The starting design is an antibody Fv modelled against a FixJ family two-component response regulator from Sphingomonas. It sits mainly along one target helix, with loops from both its heavy and light chains making contact. None of these binders has been made or tested, so every structure and outcome here is a prediction.

Target: MGPRKQNLPHLLLIEDDASVRRGLQLLLQGKGYQVHSFASAAMALVDPASVETSHVVVGYSMPDCDGVQALRTLLARGWHGVAVLITAFFSDALQAEAIAAGFAAVLPKPFRDDSLLEELASAVPIDAESEAQVAEIS

Starting design: VH: QITLKESGPTLVKPTQTLTLTCTFSGFSKDDGLILLSWIRQPPGKALEWLASIDDENLEDYNPSLKSRLTVTKDTSKNQVVLTMTNMDPVDTATYYCARLKYLGLEYWGQGTLVTVSS VL: DIQMTQSPSSLSTSVGDRVTITCRASQDSSLFVAWYQQKPGKAPKLLIYDTTKLQSGVASRFSGSGSGTDFTFTISSLQPEDVATYFCQQYGFPLSTFGQGTKLEIK

Backbone model:
């Protein structure tokens, strides 16, 4: 029976800029995400709840660990879902690296809030979609 | 039960500094990020946003009034304080404290009327 | 700076009528809009958040729609208790701007 009262889905937000982090958290919690917010990848990655999220929004430039490395670490720990990278330093090389690492999109700062929401809503995790399609083909 | 209550002087003379306190209660640690806002309304006129402060003490101000406004938050006292300098009779208004969580100001205090006159 | 222009400034209509109030943002940078009801001597009450979502405990005759710069608030069938002033508010974090209000009366 549906756990509609649980405010699904859970989203991991990693962003070191306090103003950007605040704006994104208000937006995403207003859209029905349960947001787990961190100022650094190191803090996010020691929290065992991080691998239980279904969405990740992560900044690229962070102390000790860039956002692409943060996703690689989550994936190595069994995370799967929709990941979006946000960055002030957009380049074609970074986009290619991020897509290869498993990000659904790379959004240059400043970005429109609807662009972020569209990427989070329209991307379907490969593992979840593959499992559903396998069940249908039986 | 979530509550917000504004307190402070109801009469202020021109050029004086207004200090208003919003006392809040009933917030849960499970509420996520909370933004507390100060809004005013001159009699019979539109609402005007003044300032906001969040759980991490990040402050935002109405740009047209920023030089006159300061907002601070003391979570241990459950209070947010607004200071507005150089008051003028056009600043006569009801001042509200309100809470934003989900893309809307869902809880409001009852407001306090501040009259600025000689 | 974003301005919200609300129309009409006042409206007088009959019980059971459909009421439509609009807000226009001066720029397409509003992410979302909220709508409030305010009765004399009272604080505003949130009716619609996130442009289209009905706040808990609010009657289903109230609705919101719109995108970009044009936003609409509707009462599908006006009731006597709906006499109030209605305000829109845009959010474009961190800034917030209210419309000037629409005074709704019953003939």
């Amino acid at each position: 029976m549906g756990p509609r009262k649980q405010n699904l889905p859970h989203l991991l937000l990693i962003e070191d800029d306090a103003s950007v982090r605040r704006g994104l958290q208000l937006l995403l919690q207003g859209k029905g995400y349960q947001v787990h917010s961190f100022a650094s990848a190191a803090m996010a990655l020691v929290d065992p709840a991080s691998v239980e999220t279904s969405h990740v929004v992560v900044g690229y430039s962070m102390p000790d660990c860039d956002g692409v490395q943060a996703l690689r670490t989550l994936l190595a720990r069994g995370w799967h879902g929709v990941a979006v990278l946000i960055t002030a330093f957009f380049s074609d090389a970074l986009q290619a690296e991020a897509i290869a690492a498993g990000f659904a999109a790379v959004l240059p700062k400043p970005f429109r809030d609807d662009s972020l929401l569209e990427e989070l809503a329209s991307a379907v995790p490969i593992d979840a979609e593959s499992e559903a399609q396998v069940a249908e083909i039986s | 039960q979530i509550t917000l209550k504004e307190s402070g002087p109801t009469l202020v003379k021109p050029t004086q500094t207004l200090t208003l306190t919003c006392t809040f209660s009933g917030f849960s640690k499970d509420d996520g990020l909370i933004l507390l806002s100060w809004i005013r309304q001159p009699p019979g006129k539109a609402l005007e946003w003044l300032a906001s402060i969040d759980d991490e003490n990040l402050e935002d101000y109405n740009p047209s009034l920023k030089s006159r406004l300061t907002v601070t938050k003391d979570t241990s006292k459950n209070q947010v304080v607004l200071t507005m300098t150089n008051m003028d009779p056009v600043d006569t208004a009801t001042y509200y404290c309100a809470r934003l969580k989900y893309l809307g100001l869902e809880y409001w205090g009852q407001g306090t009327l501040v009259t600025v006159s000689s | 700076d974003i301005q919200m222009t609300q129309s009409p400034s006042s409206l007088s209509t009959s019980v059971g009528d459909r009421v439509t109030i609009t807000c226009r943002a001066s720029q397409d940078s509003s992410l979302f809009v909220a709508w409030y009801q305010q009765k004399p001597g009272k604080a505003p009450k949130l009716l619609i958040y996130d442009t289209t979502k009905l706040q808990s405990g609010v009657a289903s005759r109230f609705s919101g729609s719109g995108s970009g710069t044009d936003f609409t608030f509707t009462i599908s069938s006006l009731q006597p208790e709906d006499v109030a002033t209605y305000f829109c508010q845009q959010y474009g974090f961190p800034l917030s701007t209210f419309g000037q209000g629409t005074k709704l009366e019953i003939k």

Numbering runs sequentially along each chain, not by an antibody scheme. Heavy D54 and D60 form salt bridges with target R22, and light D50 pairs with target K31. Between these charges, heavy L33, heavy L35 and light F93 gather around target L26.

The first mutant, light D50W, scores far below the starting design. The aspartate lies against target K31 and balances its charge, whereas tryptophan is neutral and much larger. The mutant has no reliable pose, plausibly because it trades a salt bridge for bulk.

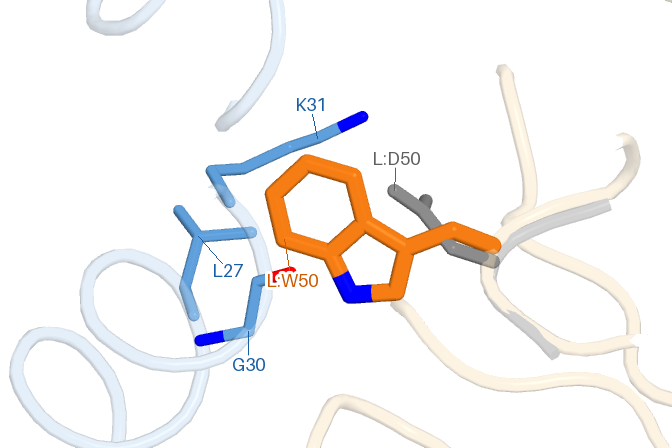
Light D50W laid onto the earlier pose near target L27, G30 and K31, with the old side chain gray, the new one orange and target residues blue. Here and below, any dashes link polar atoms that lie close in one sampled model; some don't hold up in repeat predictions, and the text doesn't count them.

Heavy L33S scores below the start. The leucine rests on target R22, Q25 and L26 and makes a backbone hydrogen bond to Q29. Serine probably covers too little of that surface, though its placement is uncertain.

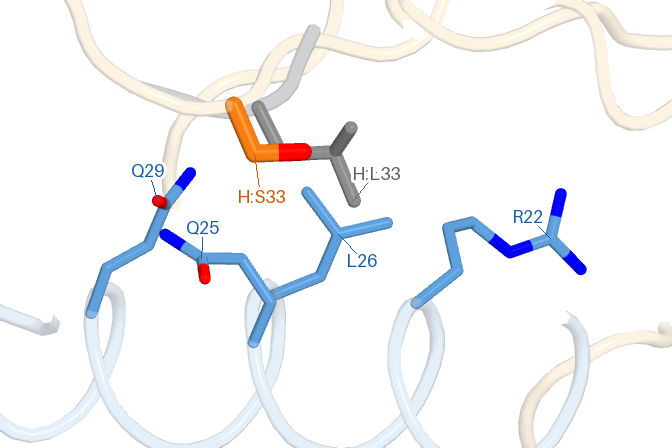
Heavy L33S beside target R22, Q25, L26 and Q29.

Heavy I34N scores above the start and becomes the parent sequence, the one on which further mutations are made. Neither isoleucine nor asparagine touches the target steadily here, so direct contacts do not explain the gain. An effect on the loop's shape is one possibility.

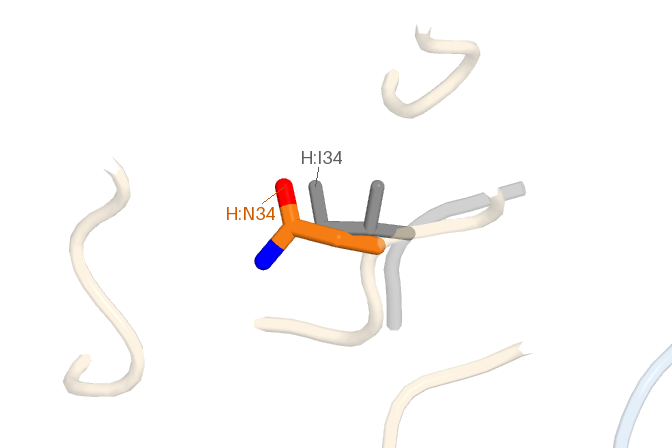
Heavy I34N, with no target residue close enough to draw.

With heavy Y102S, the design falls far below this parent. The tyrosine, which lies on target Q29 and G30 in the starting design, now rests against target G2 and P3. Serine only grazes target G30, suggesting that the ring provides useful reach and surface.

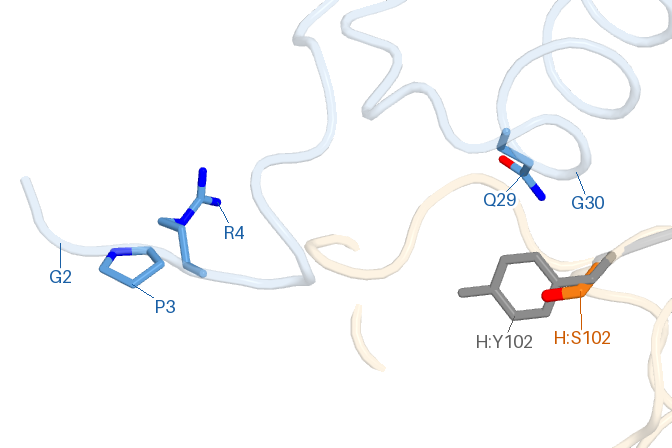
Heavy Y102S with target G2, P3, R4, Q29 and G30.

Light L95G also scores far below the parent sequence. The leucine has no lasting target contact, yet the mutant cannot be placed with confidence. Glycine removes the side chain and frees the backbone, which may deprive the loop of internal support.

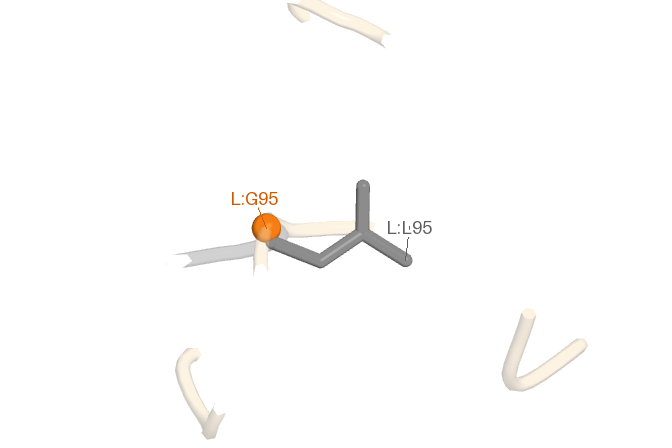
Light L95G laid onto the earlier pose, with no target residue in drawing range.

Heavy L58E lands far below the parent. The leucine covers target A18, S19 and R22, and the mutant finds no dependable pose. An acid might seem a natural partner for that arginine, but heavy D54 and D60 are already there. Glutamate may crowd these negative charges while giving up nonpolar contact.

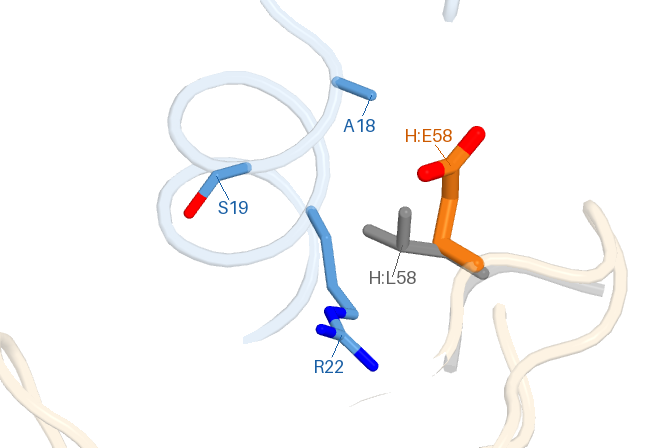
Heavy L58E next to target A18, S19 and R22.

The next mutant, heavy L100P, scores far below the parent too. Leucine meets target L26 in a simple hydrophobic pairing. Proline is shorter and restricts the backbone, so it could both lose that contact and distort the loop, although the pose is too uncertain to tell.

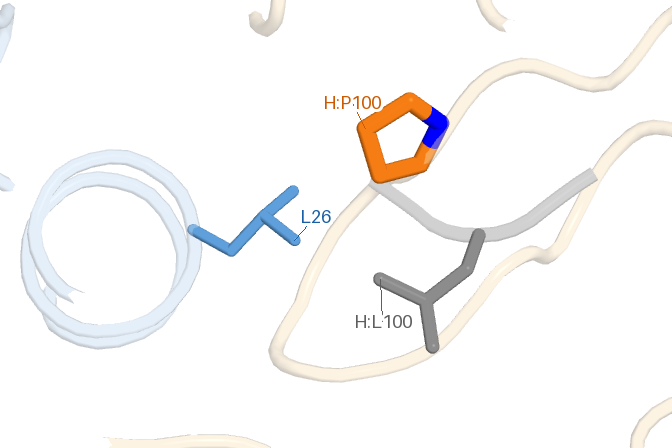
Heavy L100P and target L26.

Heavy G32D drops the design far below the parent sequence. The glycine only brushes target Q25 and Q29, and no convincing pose emerges with aspartate. There may be no room for a charged side chain, or the loop may need a bend that glycine makes easily.

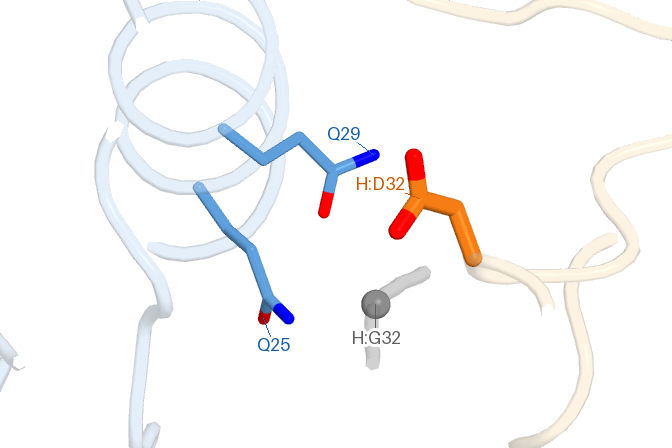
Heavy G32D laid onto the earlier pose near target Q25 and Q29.

Light S30K scores far below the parent. The serine sits against target D113 and hydrogen-bonds to its backbone. Lysine could in principle pair with that aspartate, but it makes no steady target contact and the pose shifts. A short polar group seems to fit better than a long one with a complementary charge.

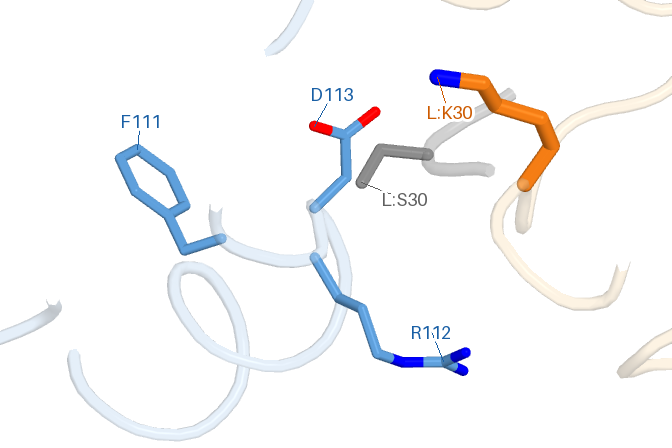
Light S30K with target F111, R112 and D113.

Heavy L103F comes in far below the parent. The leucine nestles against target G30 and K31, where glycine's lack of a side chain allows a close approach to the helix. The mutant has no trustworthy pose, perhaps because a rigid ring is too large for this spot.

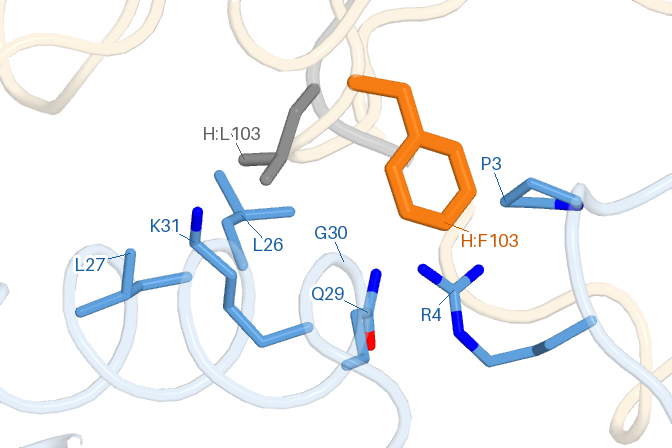
Heavy L103F laid onto the earlier pose, among target residues including L26, Q29, G30 and K31.

Heavy Y102H scores below the parent sequence, though by less than serine at this position. Histidine gives up the tyrosine's contact with target G2 and P3 and only skims target Q29 and G30. The order of tyrosine, histidine and serine fits the idea that a larger ring helps here.

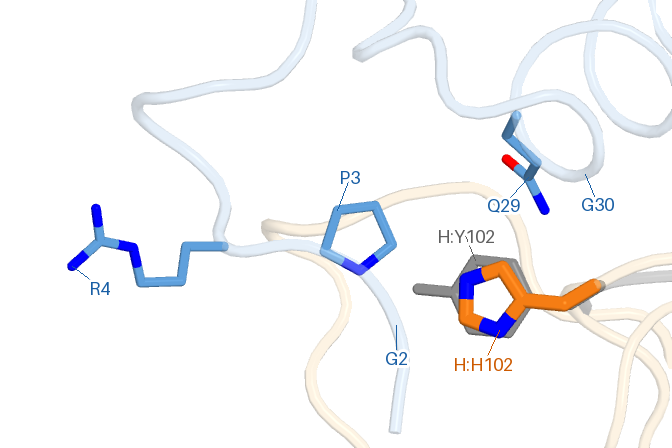
Heavy Y102H with target G2, P3, R4, Q29 and G30.

Light V33Y scores above the parent and is carried forward alongside heavy I34N. Neither side chain holds a contact with the target, but the interface changes elsewhere. Backbone hydrogen bonds appear between heavy D30 and target Q34 and between heavy L58 and target R22, and light F93 reaches target S19. Meanwhile heavy L33 leaves target L26, and light D50 loses its packing against target K31. The tyrosine may act indirectly, by adjusting how the loops sit.

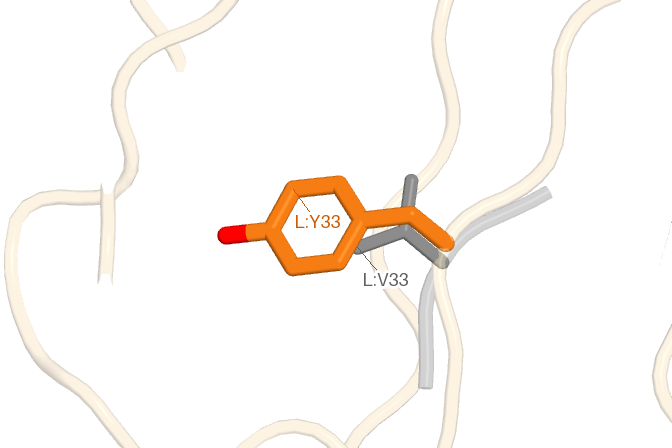
Light V33Y, with no target residue near enough to show.

Heavy S28E scores about level with the new parent and is not kept. Neither residue engages the target steadily. Elsewhere, heavy L33 regains target L26 and heavy E56 forms a salt bridge with target R21, while the backbone bonds just gained disappear. These changes may offset one another.

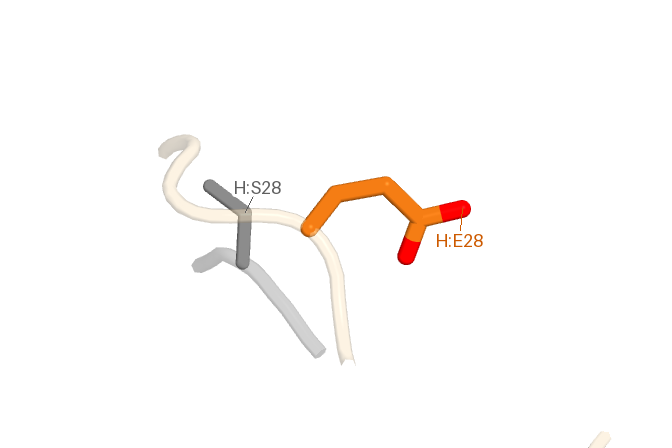
Heavy S28E, with no target residue close enough to draw.

Heavy L33Y falls far below the parent sequence. Tyrosine keeps the leucine's contacts with target R22, Q25 and Q29 and adds L26. Heavy E56 also pairs with target R21, while heavy D30 loses its bond to target Q34. The contacts do not readily explain so large a drop. Since serine also scores below leucine here, a medium-sized aliphatic side chain may be the better fit.

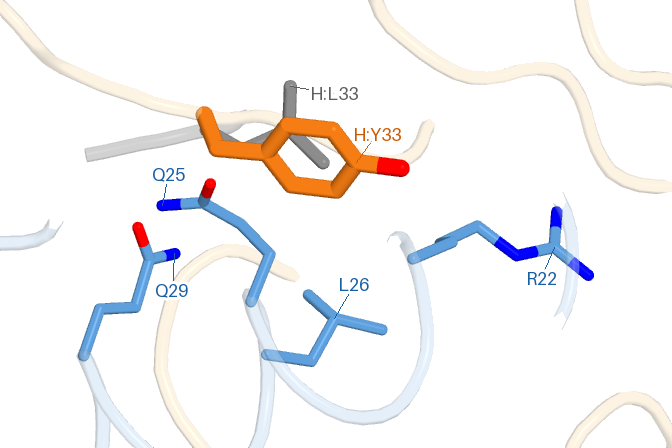
Heavy L33Y beside target R22, Q25, L26 and Q29.

Light F93S scores above the parent and joins the retained mutations. Phenylalanine presses on target S19, R22 and G23, which serine touches only lightly. Target R22 also loses its packing with heavy D54 and its backbone bond with heavy L58. Lost contacts alone cannot explain a gain, but the ring may fit awkwardly against the helix, a strain that serine would relieve.

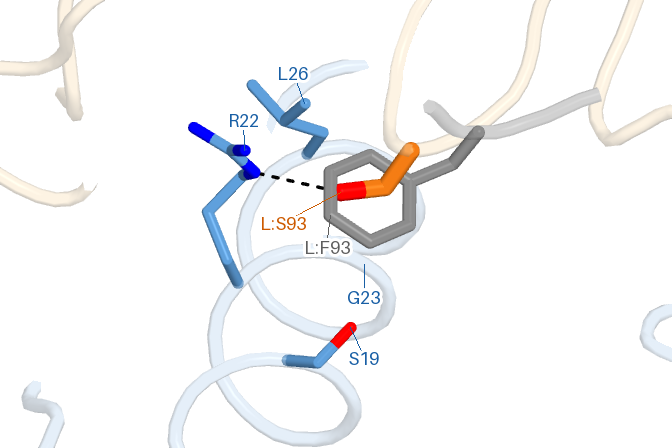
Light F93S with target S19, R22, G23 and L26.

Tried again on this parent, heavy S28E scores about the same and is left out. The position still has no steady target contact with either side chain. As before, heavy L33 picks up target L26 while heavy D30 lets go of target Q34.

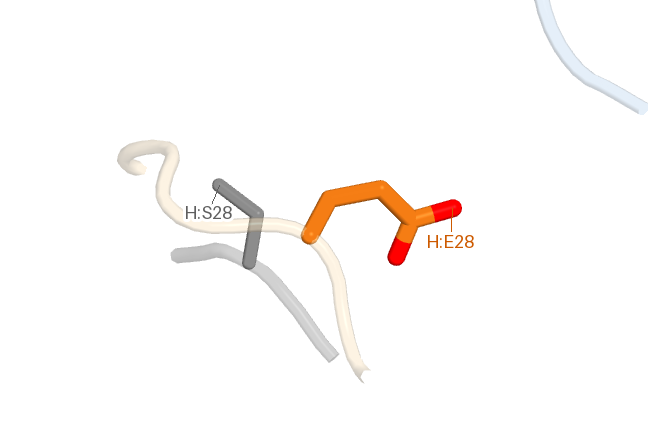
Heavy S28E in this later background, with no target residue in drawing range.

The best design of the series combines heavy I34N, light V33Y and light F93S. It scores far above the start, and its interface is predicted with confidence.

Final design: VH: QITLKESGPTLVKPTQTLTLTCTFSGFSKDDGLNLLSWIRQPPGKALEWLASIDDENLEDYNPSLKSRLTVTKDTSKNQVVLTMTNMDPVDTATYYCARLKYLGLEYWGQGTLVTVSS VL: DIQMTQSPSSLSTSVGDRVTITCRASQDSSLFYAWYQQKPGKAPKLLIYDTTKLQSGVASRFSGSGSGTDFTFTISSLQPEDVATYFCQQYGSPLSTFGQGTKLEIK

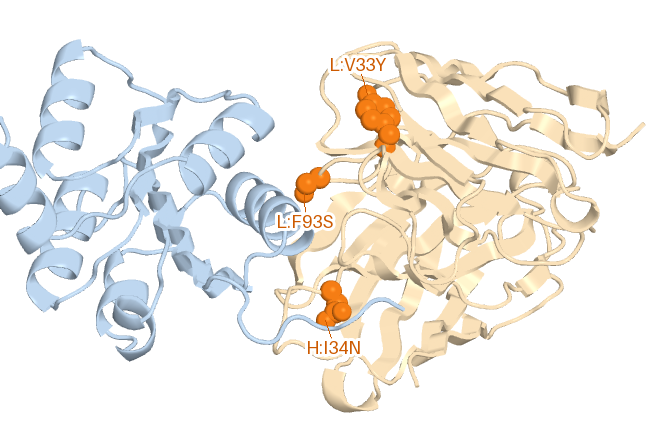
The whole final complex, with the target pale blue, the binder pale orange and side chains that differ from the start as orange spheres.

For this target, the predictions favor acidic side chains facing its basic ones: heavy D54 and D60 at target R22, light D50 at target K31, and light D28 at target R112. Of these, only light D50 is probed by a mutation. Light K53 remains close to target K31, a pairing of like charges whose cost is unexplored.

Along the helix, the models favor leucines: heavy L58 on target A18 and R22, heavy L33 on target R22 and Q25, heavy L100 on target L26, and heavy L103 on target G30 and K31. Backbone hydrogen bonds complete the interface, linking heavy L33 and K101 to target Q29 and heavy D30 to target Q34.

Small residues are preferred at heavy 32, light 30 and light 93. Tyrosine leads the residues tried at heavy 102, although it is not among the final design's steady contacts. Away from direct contact, the predictions favor asparagine at heavy 34, tyrosine at light 33 and leucine at light 95. They argue against replacing the contact leucines with aromatic, polar or proline residues, putting bulk in place of light D50, and adding a charge simply because an opposite one lies nearby.